# Shaping a minibinder against a cellobiose-specific IIA component

The surface covered by the binder lay on the helices of the cellobiose-specific IIA component of a PTS system from Bacilli. It combined a hydrophobic patch of methionine, leucine, isoleucine and phenylalanine with a more polar stretch, and the 74-residue minibinder laid two helices across it.

Target sequence: MNSEQAIFEIIANAGDARDLTYQALDQVAEGNIEKAFELVEQAEKTMDQAHNAQTKLIQQEIQGEKVDGSLLMVHAQDHLMTAISEHQMVKRMLPIFKKLMKAEAK

Starting binder sequence: NKELLKRLKELLEELKRVHEAYQARLLELAEEAKEAGDEEEYLILLASYRENEAAMDDFIRRLKTAMDIYDKSQ

All structures and binding changes here were predicted computationally, and none was confirmed by measurement. Each round modified the reference, meaning the best design up to that point. Substitutions always refer to the binder.

## Round 1: R62A

The R62A variant was predicted to engage the target less strongly than the reference did. On helix 2, arginine had lain against target Y22 and L25 and formed a salt bridge with D26. Alanine reached only L25, and neighbouring contacts also disappeared, suggesting that both length and charge had helped.

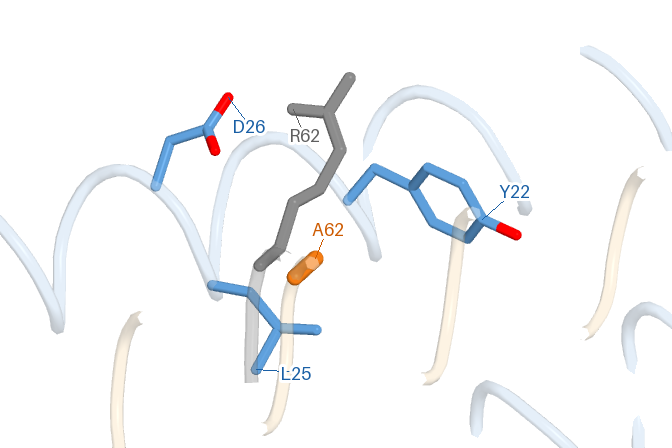
Binder R62A beside target Y22, L25 and D26, with the old side chain gray, the new one orange and target residues blue. Each close-up shows one of several predicted models, with close polar atoms joined by dashes; only those that persist from model to model count as bonds in the text.

## Round 2: D58L

Predicted binding with D58L worsened. Aspartate and leucine both rested against target Y22 from helix 2, so the contacts did not explain the loss.

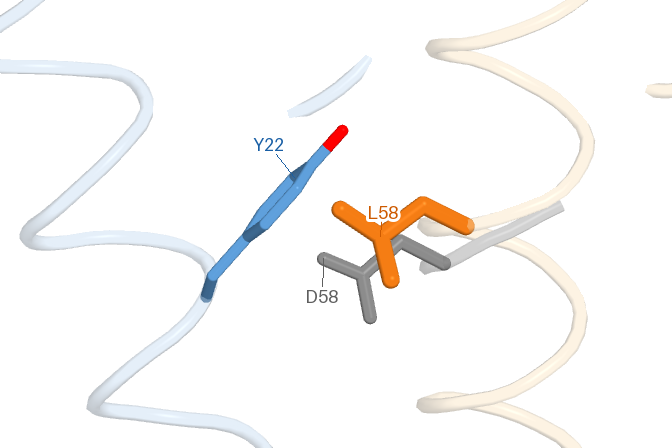
Binder D58L beside target Y22.

## Round 3: E40P

In the modelled complex, E40P bound about as favorably as the reference and was not kept. Glutamate on helix 2 had touched target L71. Proline only grazed it, and binder I44 lost its contact too, so this edge of the interface apparently contributed little.

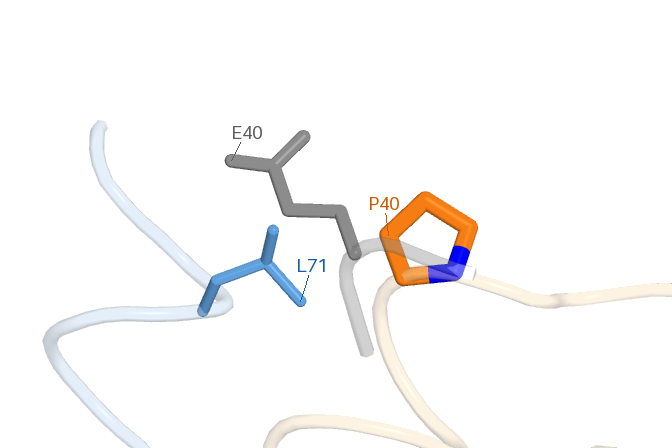
Binder E40P beside target L71.

## Round 4: A55H

With A55H, the binder was computed to bind far more strongly, and it became the reference. Histidine preserved this helix 2 position's backbone hydrogen bond with target Y22 and added packing against target R18. Its polar ring probably suited an arginine that alanine was too short to reach.

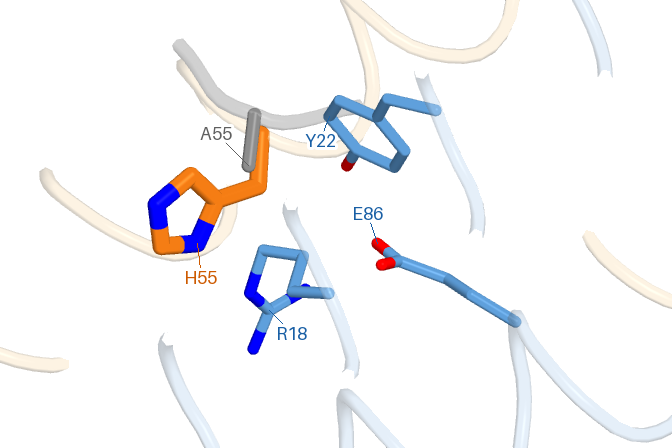
Binder A55H beside target R18, Y22 and E86.

## Round 5: L11Q

For L11Q, the prediction was reduced binding. Leucine on helix 1 had nestled against target M89, R92 and M93. Glutamine retained the methionines but lost R92, while binder E14 and L15 each lost a contact. A polar amide was probably a poor match for this greasy site.

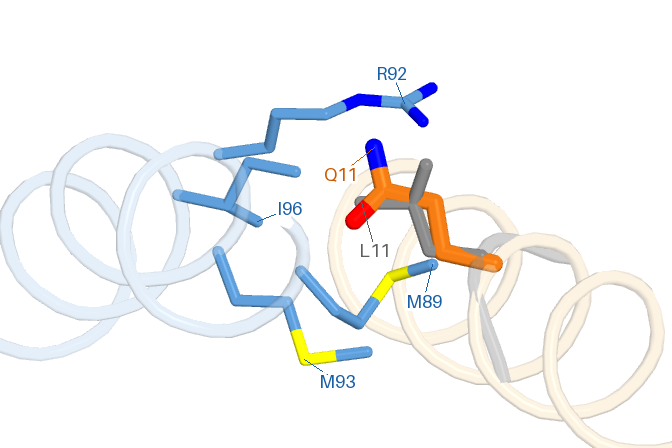
Binder L11Q beside target M89, R92, M93 and I96.

## Round 6: L5F, R7E, V18M, Y22R

The variant combining L5F, R7E, V18M and Y22R showed improved predicted binding and became the reference. All four lay on helix 1. Position 5 still contacted target L100, while 7 and 18 still only brushed I96 and S85, respectively. Arginine at binder position 22 stayed against target T82 but lost tyrosine's hydrogen bond to D78. Elsewhere, binder Y70 gained a hydrogen bond to the target V28 backbone. No single substitution could be credited.

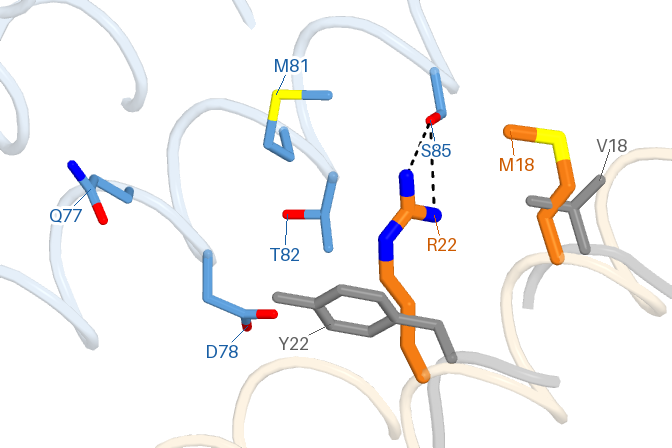
Binder Y22R and V18M beside target Q77, D78, M81, T82 and S85.

## Round 7: L4A, L8Y, L11F, E14H

The L4A, L8Y, L11F and E14H variant was predicted to engage the target far less strongly than the reference did. Along helix 1, A4 lost target I96 and K99, Y8 lost I96 and F97, and H14 lacked glutamate's salt bridge with R92. F11 added a contact with I96. The leucines and glutamate probably fitted better as a set, though their separate contributions were unresolved.

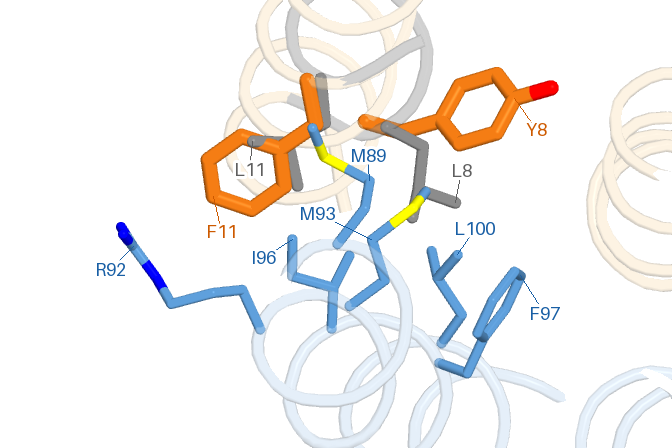
Binder L11F and L8Y beside target M89, R92, M93, I96, F97 and L100.

## Round 8: D58S

Predicted binding with D58S held, and the reference stayed. Serine scarcely reached target Y22, against which aspartate had rested. Since leucine had kept that contact yet fared worse, polarity or small size may have mattered more here than packing.

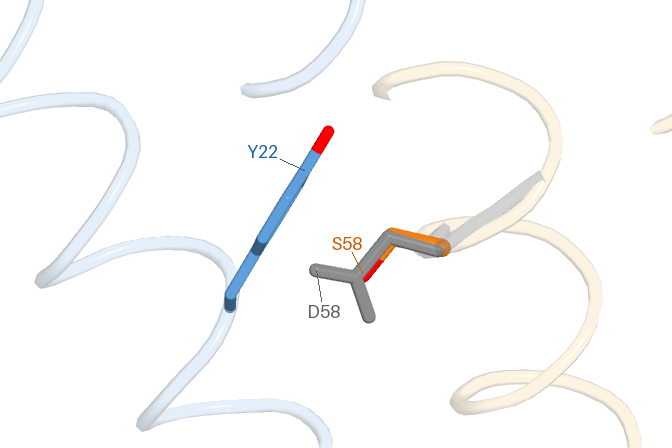
Binder D58S beside target Y22.

## Round 9: L8V, E14D, L15D, S48G

In the modelled complex, the L8V, E14D, L15D and S48G variant bound far less favorably than the reference. The shorter V8 missed target F97, and D14 lost both M89 and the R92 salt bridge. D15 traded packing on target S85 and E86 for a hydrogen bond to S85, placing a negative charge near the acidic E86. On helix 2, glycine removed serine's hydrogen bond to target H75. Any of these could have contributed.

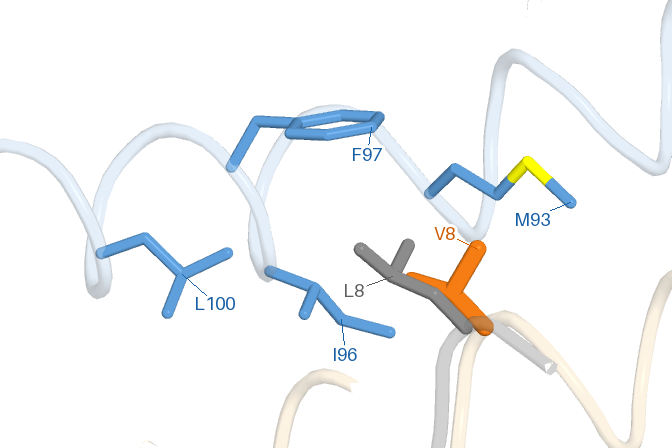
Binder L8V beside target M93, I96, F97 and L100.

## Round 10: M67A

The M67A binder was computed to bind about as strongly as the reference and was set aside. Alanine on helix 2 still touched target F97, so methionine's extra length appeared unnecessary.

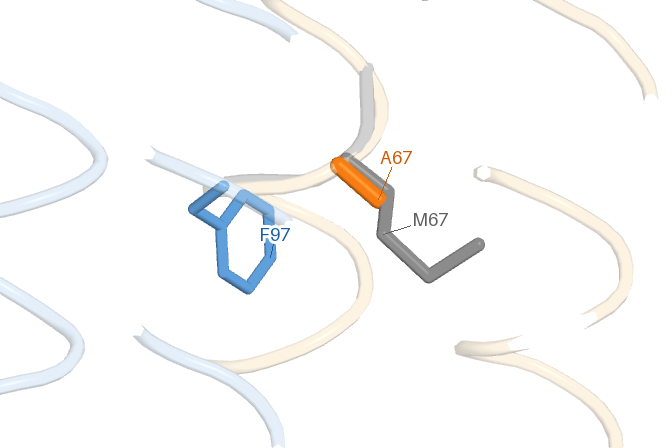
Binder M67A beside target F97.

## Round 11: E7T

For E7T, the prediction was little change in binding, and the reference stood. Threonine settled against target I96, which glutamate had only skimmed, and binder L63 picked up target L25. These extra contacts brought no evident benefit.

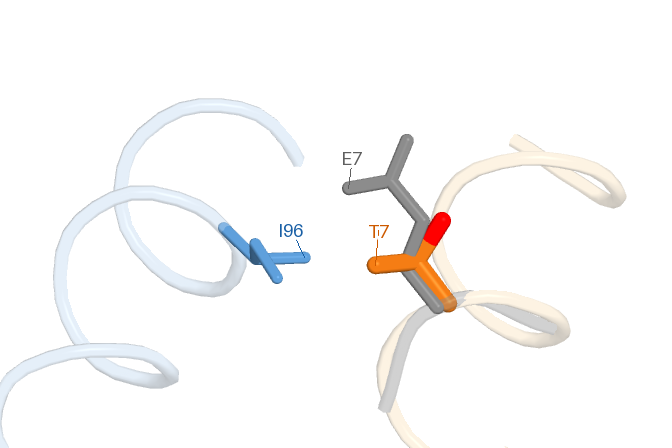
Binder E7T beside target I96.

## Round 12: L15F

The L15F variant showed essentially unchanged predicted binding and was not adopted. Phenylalanine covered target S85, E86 and M89 just as leucine had, suggesting room for either hydrophobic side chain.

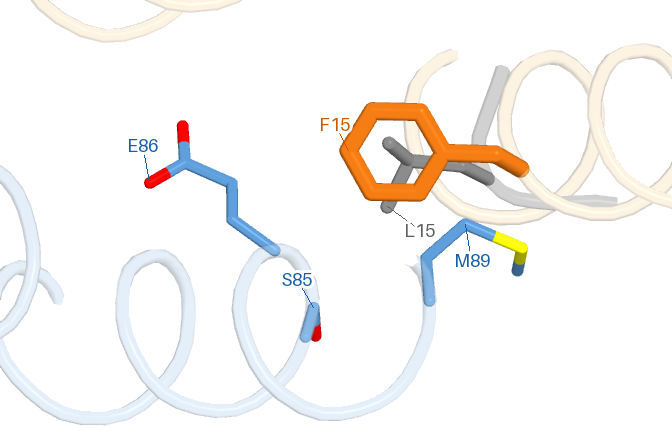
Binder L15F beside target S85, E86 and M89.

## Round 13: D58N, F59Q, L63V, M67F

The D58N, F59Q, L63V and M67F variant was predicted to engage the target far less strongly than the reference did. On helix 2, F59 had spanned target Y22, L25, E86 and V90, whereas glutamine kept only E86, adding a hydrogen bond to its backbone. N58 stayed on target Y22, V63 exchanged F97 for L25, and F67 hardly met F97. Losing the aromatic ring at 59 was a plausible cause, but it was not tested alone.

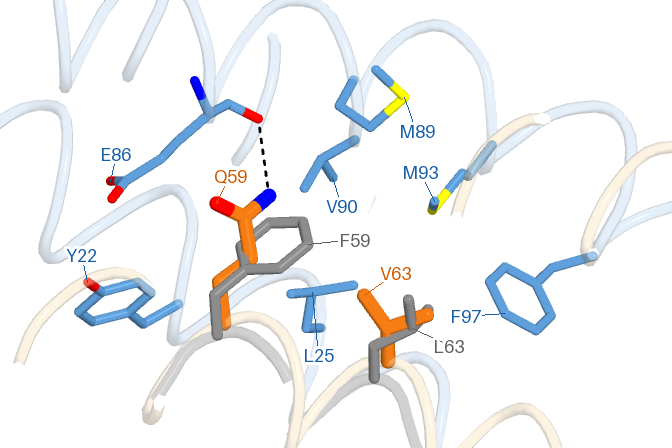
Binder F59Q and L63V beside target Y22, L25, E86, M89, V90, M93 and F97.

## Round 14: L26R, H55I, A66I, Y70F

Predicted binding with L26R, H55I, A66I and Y70F worsened. R26 on helix 1 gained a salt bridge with target D78, but I55 lost the hydrogen bonds that H55 made with R18 and Y22 in the reference. I66 exchanged target V28 and A29 for L25. Lacking a hydroxyl, F70 lost the hydrogen bond to the V28 backbone, along with the E104 contact. Together, these losses apparently outweighed the gains.

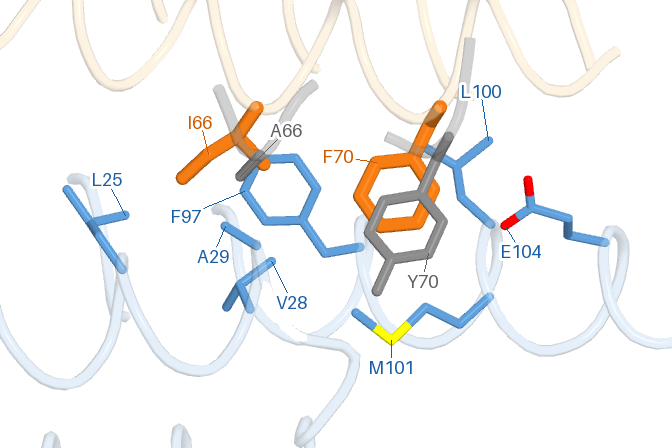
Binder Y70F and A66I beside target L25, V28, A29, F97, L100, M101 and E104.

## Round 15: L15S, E41L, S48T, N52D

In the modelled complex, the L15S, E41L, S48T and N52D variant bound far less favorably than the reference. S15 retained only target M89, while L41 stayed on L71 and T48 kept the hydrogen bond to H75. On helix 2, N52 had hydrogen-bonded to target D78, and aspartate put a like charge there instead. Repulsion and thinner packing were likely contributors, though neither was isolated.

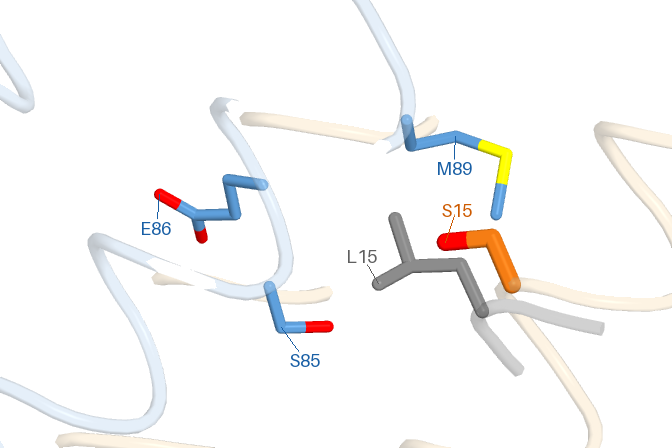
Binder L15S beside target S85, E86 and M89.

## Round 16: L63V

With L63V alone, the binder was computed to bind about as strongly as the reference, which was retained. Valine kept target M93 and swapped F97 for L25. This tolerance suggested that the loss in round 13 came from the other substitutions or their combination.

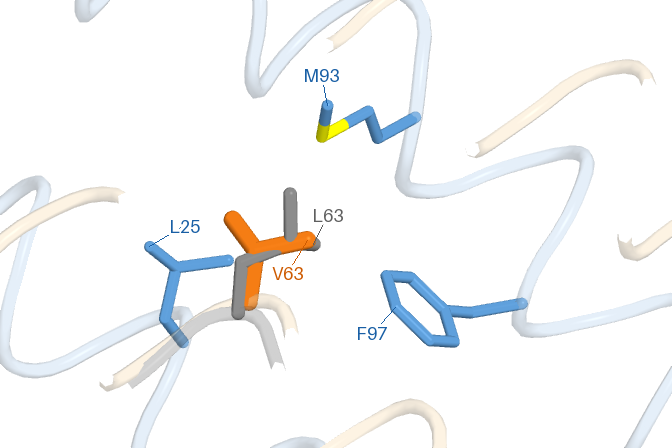
Binder L63V beside target L25, M93 and F97.

## Round 17: R22E

For R22E, the prediction was little change in binding, so it was not kept. Arginine had touched target T82, whereas glutamate lay against M81 and the like-charged D78. Tolerance of this reversal suggested that positive charge at binder position 22 had not driven the gain in round 6.

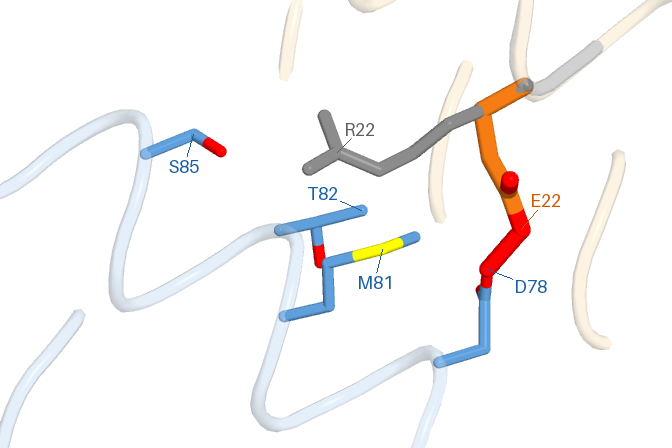
Binder R22E beside target D78, M81, T82 and S85.

## What the target wants from a binder

The best design came from round 6 and carried A55H, L5F, R7E, V18M and Y22R. Its predicted binding was far better than that of the start, with a confidently modelled interface.

Final binder sequence: NKELFKELKELLEELKRMHEARQARLLELAEEAKEAGDEEEYLILLASYRENEAHMDDFIRRLKTAMDIYDKSQ

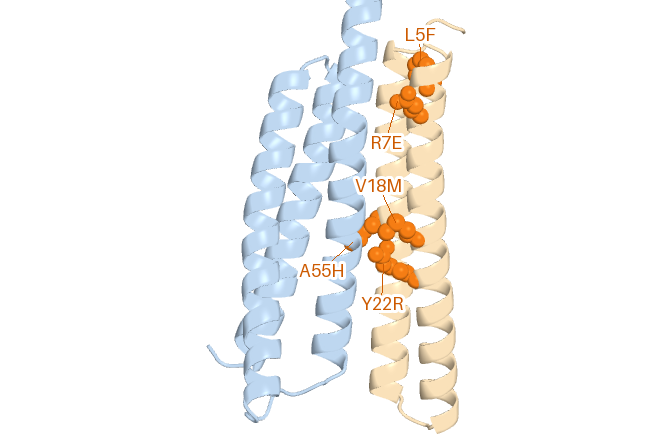
The final complex, with the target pale blue, the binder pale orange and side chains differing from the start as orange spheres.

Single substitutions gave the clearest guidance. The predictions favored histidine at binder position 55 against target R18, arginine at 62 reaching target D26, and leucine at 11 between target M89 and M93.

Grouped substitutions gave more tentative support to binder leucines 4 and 8 on the hydrophobic patch around target I96, a large hydrophobic residue at 15, and aromatic rings at 59 and 70. They also favored keeping binder E14, S48 and N52 paired with target R92, H75 and D78, respectively.

Binder positions 7, 22, 40, 63 and 67 tolerated the single substitutions tried, and 58 accepted serine but not leucine. The predictions argued against shortening R62, putting polar side chains in the hydrophobic core of the interface and, less certainly, introducing aspartate at 15 or 52 beside the target's acidic residues.